# Substitutions in a minibinder against FAD assembly factor SdhE

Target, SdhE from unclassified Gammaproteobacteria: MLVDNISKLRWRCRRGMRELDSVLINFLDNFFVDLNQEEKEMFASLLELPDPDLHSFILGNKLSDNEVLVNLLKLIRSSIKSIN

Starting binder: SDELRDFLNYLEDLVENGDYDEFYEELEYFYRRVPEFRRFYYELKRAKTKEEMMRAIERFRRYL

Structure prediction before any mutation:
Amino acid sequence: MLVDNISKLRWRCRRGMRELDSVLINFLDNFFVDLNQEEKEMFASLLELPDPDLHSFILGNKLSDNEVLVNLLKLIRSSIKSIN
Amino acid sequence: SDELRDFLNYLEDLVENGDYDEFYEELEYFYRRVPEFRRFYYELKRAKTKEEMMRAIERFRRYL
């Protein structure tokens, strides 16, 4: 299954943008395992977005009305702060 | 290049699991993102057997 294939997720984290790639790979390596199934599926869905949309969600201020996505983005952004 | 090694690791997983339809679909994604390596895209696309796929993956890996 997609969410159980870490090698696929890791490859899909490689967007060619240094900052974005670092955030996604760090989250995958250190936080993804602790996600529930719904959150894991949402992360995989995020990686299917075009680069500008993904960049806007992760590094920018793009908003969503999907509660699972909102909560996931909070977790990803918290992971950035914990690295600093 | 870590990106291309991650790609090849994923392709190996697909071949080992027998996910051949997804193997070919992923080549199209790869080509759109990394067109400068189109030589290896064509080598991978022409592979018809597990052995051919693994050989093409290994040739690409050695190039890196």

Every structure and every effect on binding described here was computed, not measured.

## Trial 1: D6L/E26Y

The binder bearing D6L/E26Y was predicted to engage the target far less tightly than the starting design, which remained the incumbent. On binder helix 1, D6 had formed salt bridges with target R10 and R14. On helix 2, E26 had paired with target R12 and hydrogen-bonded to target W11. The variant could not be placed reliably, plausibly because it had lost two acids facing a basic surface.

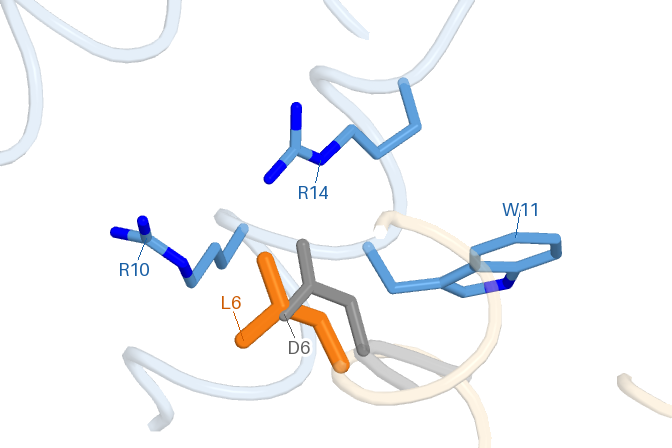
D6L overlaid on the incumbent's pose near target R10, W11 and R14, with the old side chain gray, the new one orange and target residues blue. Only one of the repeated predictions is pictured each time, with dashes for its possible hydrogen bonds; only those that persist from model to model count as bonds in the text.

## Trial 2: Y10A/E22K

Y10A/E22K, compared with the incumbent, was predicted to reduce affinity sharply. Y10, on binder helix 1, had rested against target N5, S7, K8 and W11, while E22, on helix 2, had paired with target K8. No dependable pose emerged. Removing the ring or setting lysine opposite lysine could each have been responsible.

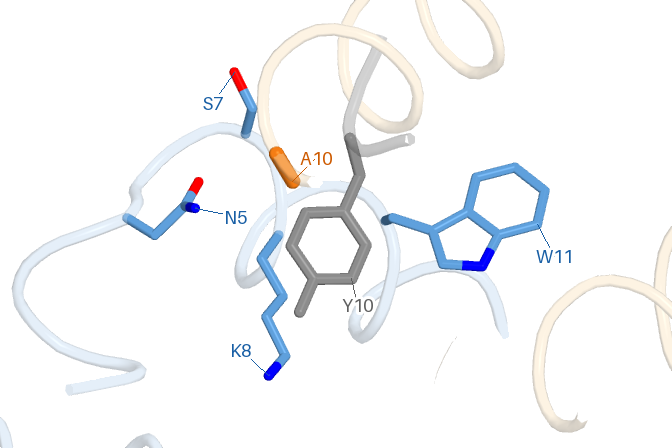
Y10A beside target N5, S7, K8 and W11.

## Trial 3: D6E/F7R

Against the target, the D6E/F7R variant performed far worse than the incumbent in the modelling, and its placement was uncertain. D6E lengthened an acid but kept its charge. F7R replaced a helix 1 ring lying against target W11 with a positive charge near several target arginines. That seemed the harsher substitution, although neither was tested alone.

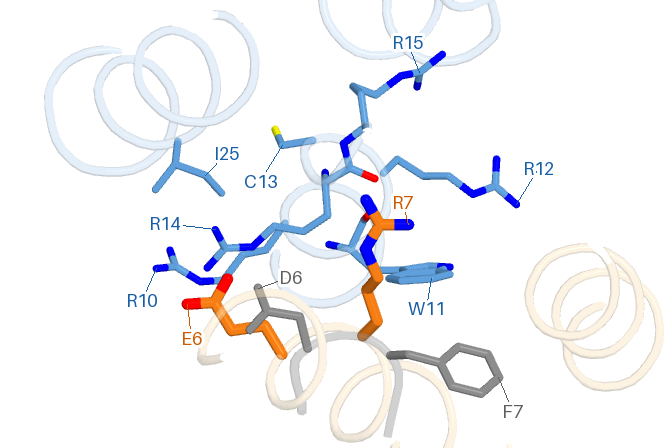
D6E/F7R overlaid on the incumbent's pose near target R10, W11, R12 and R14.

## Trial 4: E22Q/R33D

For the E22Q/R33D variant, computed binding was far worse, with no reliable pose. E22Q neutralized the partner of target K8. R33, on binder helix 2, had hydrogen-bonded to the backbone of target R15, despite their like charges, and formed a salt bridge with target D51. A short aspartate would probably preserve neither contact.

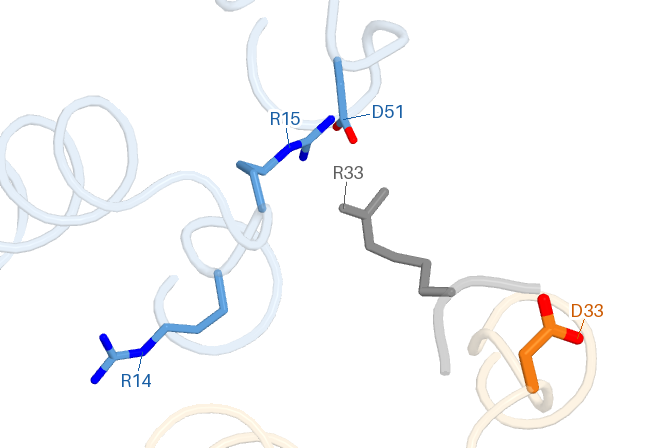
R33D overlaid on the incumbent's pose near target R14, R15 and D51.

## Trial 5: Y29R

The binder bearing Y29R was predicted to engage the target less tightly than the incumbent. Y29, on binder helix 2, had packed against target W11 and R12, whereas arginine brought a like charge near that R12. Binder F30 gained contact with target W11. Binder R33 moved its hydrogen bond from the backbone of target R15 to that of R14 and lost its bridge to target D51. The losses apparently outweighed the gains.

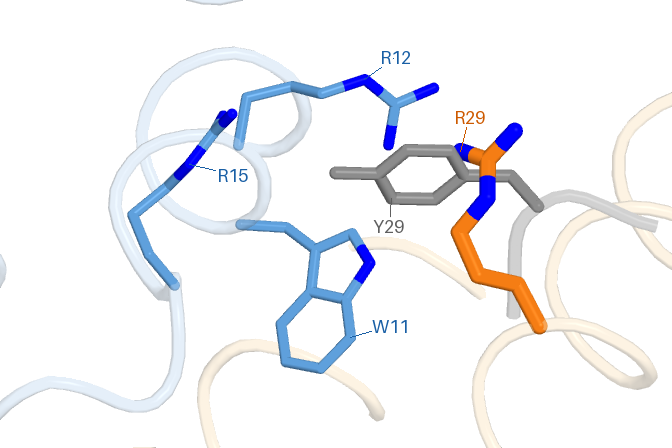
Y29R beside target W11, R12 and R15.

## Trial 6: E3L/Y29W

Compared with the incumbent, E3L/Y29W was predicted to reduce affinity. At position 3 on binder helix 1, leucine kept the glutamate's contact with target R14 and also reached W11. Binder W29 touched target R12 but lacked the tyrosine's packing against W11. The larger ring may have fitted less well, though the two effects could not be separated.

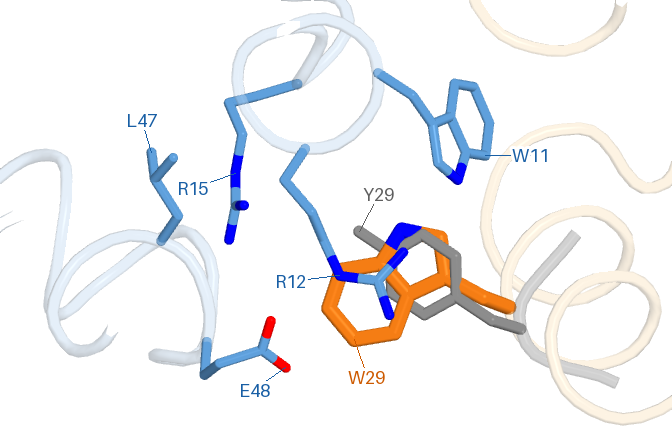
Y29W near target W11, R12 and R15.

## Trial 7: E3A/Y29R

The E3A/Y29R variant performed better than the incumbent in the modelling and replaced it. Binder A3 still touched target R14, and binder R29 again sat near the like charge of target R12. Binder F30 and R33 now packed against target W11, which lost its hydrogen bond to binder E26. R33 also traded its bonds to target R15 and D51 for one to the R14 backbone.

Because Y29R alone had fared worse, E3A made the difference in this background, although its own unchanged contact did not reveal why. A substitution that loses alone can still belong to a favorable pair.

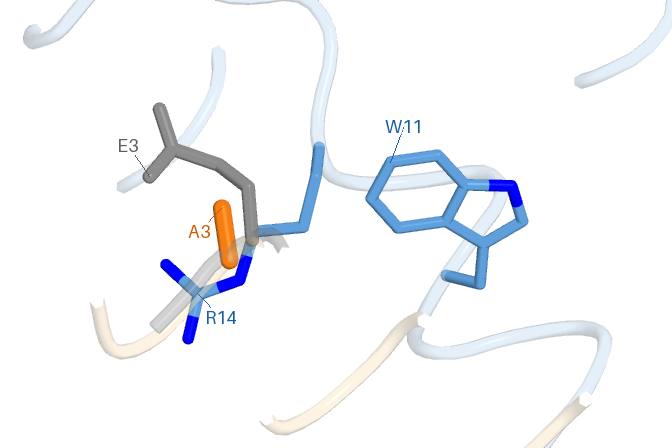
E3A beside target W11 and R14.

## Trial 8: R29L/R33M

For the R29L/R33M variant, predicted binding was far worse than for the new incumbent, and no trustworthy pose was found. Leucine removed the like charge near target R12, but methionine could not supply the side-chain hydrogen bond from binder R33 to the target R14 backbone. That loss may have exceeded any relief from repulsion.

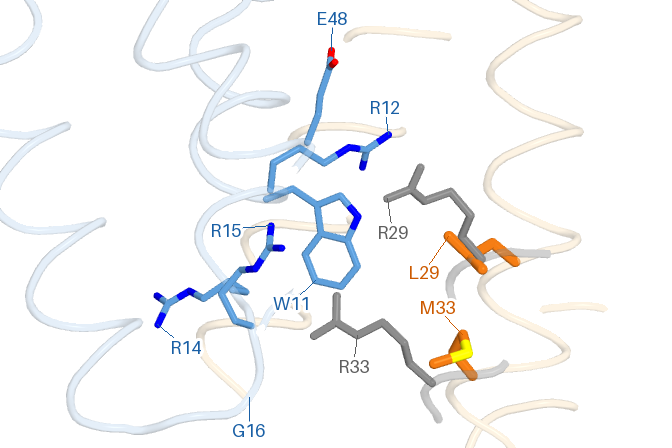
R29L/R33M near target W11, R12, R14 and R15.

## Trial 9: Y10R/R29M

The binder bearing Y10R/R29M was expected to engage the target far less tightly than the incumbent, and its position was unresolved. R29M removed a positive charge near target R12, but Y10R introduced one where a ring had covered target S7, K8 and W11. Lost packing and repulsion from that lysine were plausible causes.

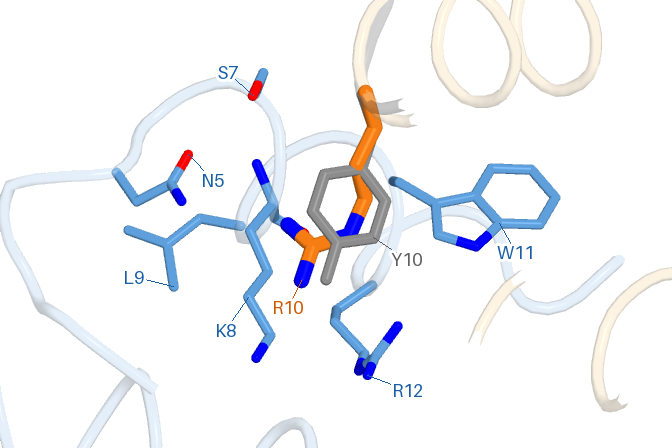
Y10R overlaid on the incumbent's pose near target S7, K8 and W11.

## Trial 10: Y10Q/R33Y

Y10Q/R33Y was predicted to reduce affinity greatly relative to the incumbent, leaving no credible pose. Both original residues had touched target W11, and binder R33 had also bonded to the target R14 backbone. Glutamine lacks a broad ring face and tyrosine lacks arginine's flexible reach, so either could have contributed.

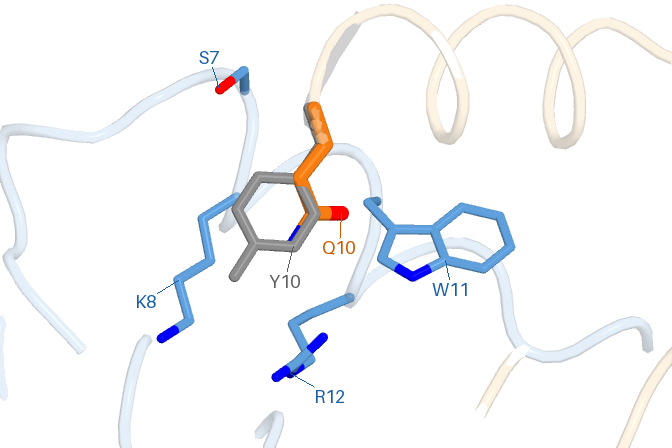
Y10Q overlaid on the incumbent's pose near target S7, K8 and W11.

## Trial 11: E22L/E26Y

Against the target, the modelled E22L/E26Y variant performed far worse than the incumbent and had no settled placement. Neither new side chain could replace the salt bridges from binder helix 2 to target K8 and R12. This suggested that hydrophobic bulk was a poor substitute for complementary charge here.

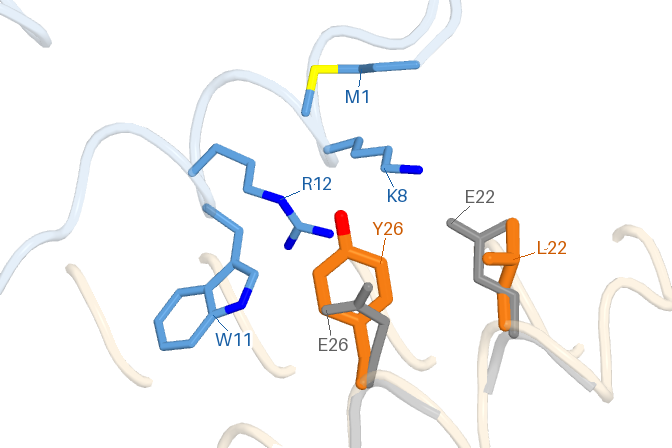
E22L/E26Y overlaid on the incumbent's pose near target K8, W11 and R12.

## Trial 12: L11M/F37K

For the L11M/F37K variant, computed binding was better, and both substitutions were carried forward. Neither binder position 11, on helix 1, nor 37, in a loop, touched the target consistently before or after. Binder D6 gained packing against target W11, perhaps through a small shift of the helix, but the contacts did not establish a cause.

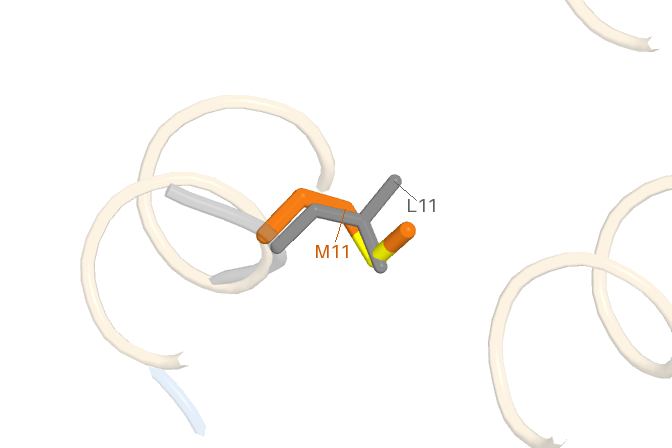
L11M, with no target residue near enough to be drawn.

## Trial 13: F7K/R33E

The binder bearing F7K/R33E was predicted to engage the target far less tightly than the incumbent and could not be positioned with confidence. Both replaced residues had lain against target W11. Lysine probably suited the basic surroundings poorly, and glutamate could not donate arginine's hydrogen bond to the target R14 backbone.

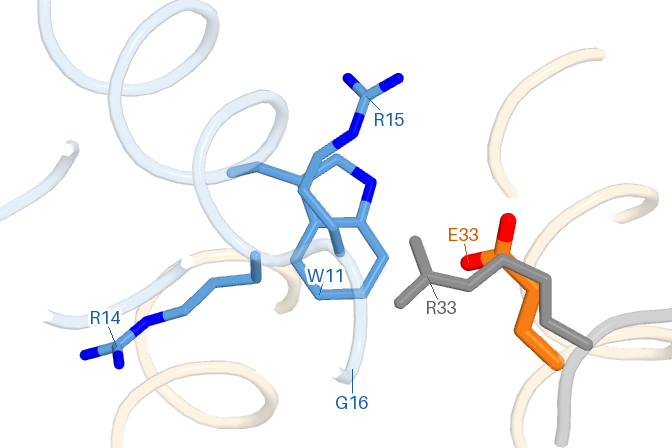
R33E overlaid on the incumbent's pose near target W11, R14 and R15.

## Trial 14: R29W

R29W, compared with the incumbent, was predicted to reduce affinity steeply. Tryptophan removed the like charge beside target R12 and packed against both W11 and R12, while binder E26 regained its hydrogen bond to target W11. However, binder R33 lost its bond to the target R14 backbone and sat near the positive charge of target R15. Local gains may thus have been outweighed by disturbing a neighbor.

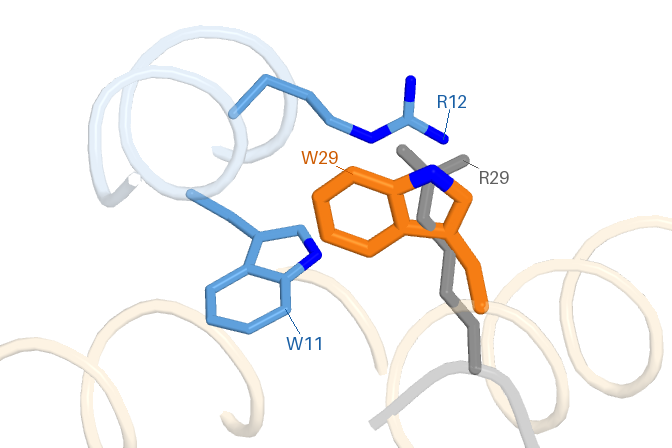
R29W beside target W11 and R12.

## Trial 15: Y10K

The Y10K variant performed far worse than the incumbent in the calculations, yielding no dependable pose. This substitution isolated binder position 10, where tyrosine had lain across target S7, K8 and W11. A flexible, positive chain likely replaced that packing poorly and may have repelled target K8.

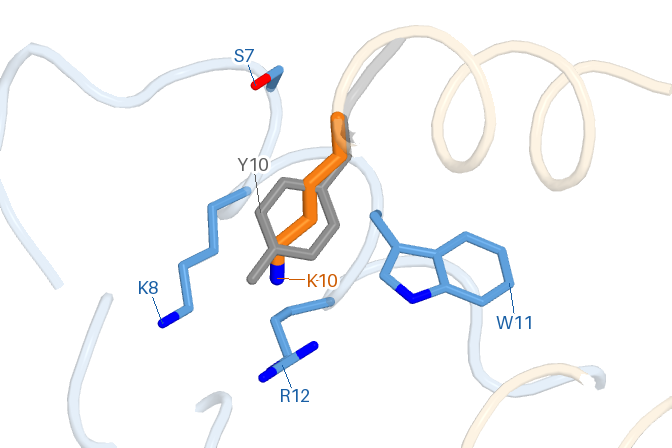
Y10K overlaid on the incumbent's pose near target S7, K8 and W11.

## Trial 16: D2Q/R33W

For the D2Q/R33W variant, predicted binding was far worse and the arrangement was uncertain. D2, on binder helix 1, had only grazed target R14, whereas binder R33 had bonded to that residue's backbone and leaned on target W11. Losing the arginine therefore seemed the likelier cause, though it was not isolated.

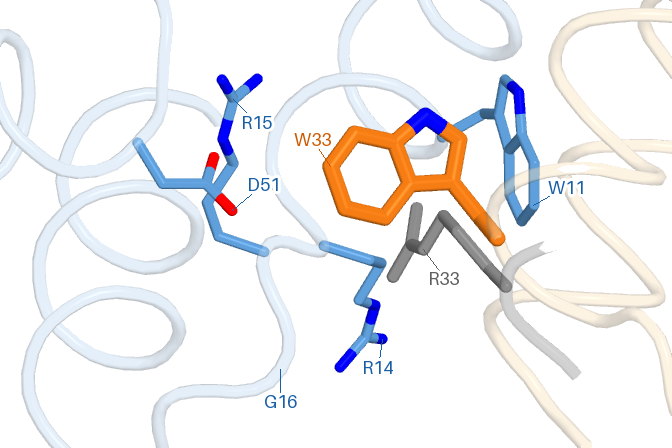
R33W near target W11, R14, R15 and D51.

## Trial 17: F7Y/R33H

The binder bearing F7Y/R33H was modelled as engaging the target far less tightly than the incumbent. Binder Y7 kept the ring contact with target W11, but H33 held neither of arginine's contacts with target W11 and R14. Histidine was probably too short, although a cost from the new hydroxyl at position 7 could not be excluded.

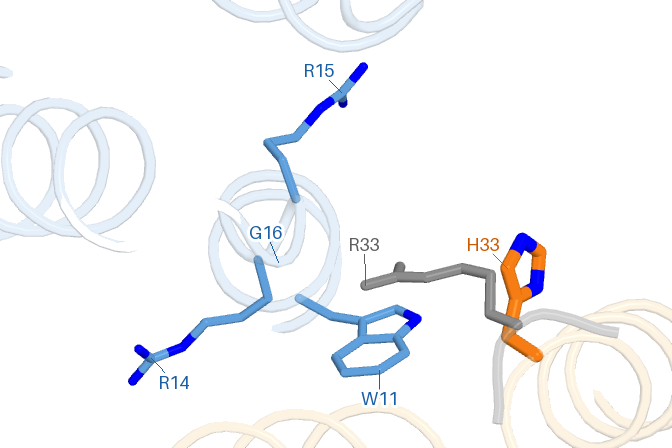
R33H near target W11, R14 and R15.

## Trial 18: Y10F

Y10F, compared with the incumbent, was predicted to enhance affinity and was kept. Phenylalanine packed against target S7, K8 and W11 just as tyrosine had. The contacts did not explain the gain, but the hydroxyl may have carried a cost for shedding water without earning a hydrogen bond.

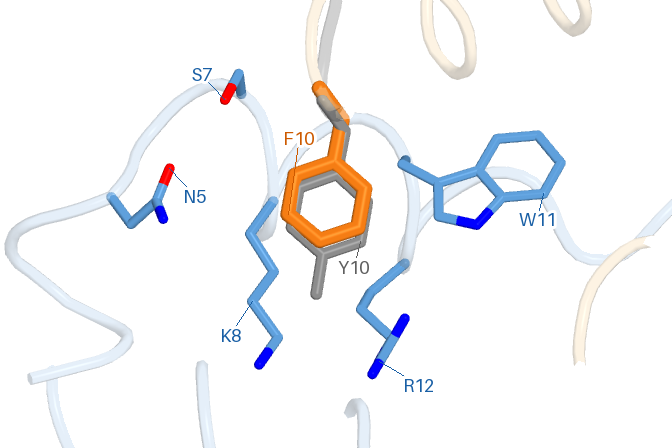
Y10F beside target S7, K8 and W11.

## What the predictions favor against SdhE

The best design carried E3A/Y10F/L11M/Y29R/F37K and was predicted to bind far better than the starting design, with a confidently modelled interface.

Final binder: SDALRDFLNFMEDLVENGDYDEFYEELERFYRRVPEKRRFYYELKRAKTKEEMMRAIERFRRYL

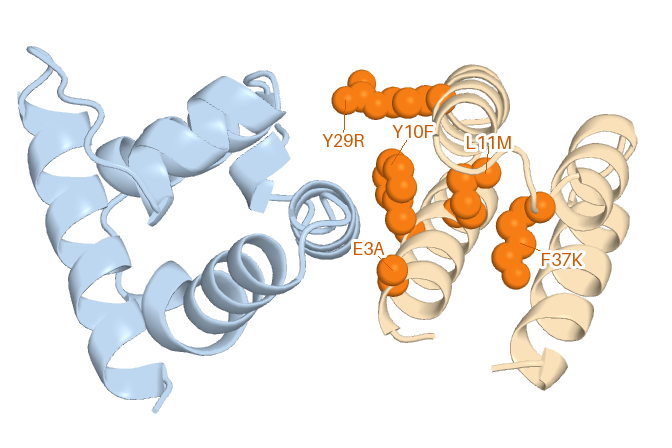
The final complex, with the target pale blue, the binder pale orange and side chains that differ from the start as orange spheres.

The predictions favor a binder that surrounds target W11 with rings and meets the nearby positive charges with acids. Binder F7, F10 and F30 supplied the rings, with phenylalanine preferred to tyrosine at position 10. Binder D6 paired with target R10 and R14, binder E22 with target K8, and binder E26 with target R12, while binder D13 hydrogen-bonded to target S7.

They also favor arginine at binder position 33, long enough to lie against target W11 and bond to the R14 backbone. Arginine at 29 was favorable together with alanine at 3, and M11 with K37 helped without steady target contact.

The changes to avoid are lysine at binder position 10 and tryptophan at 29. Removing the acids at 6, 22 or 26, putting a positive charge at 7, or replacing R33 also looks unfavorable, although that evidence came only from paired substitutions.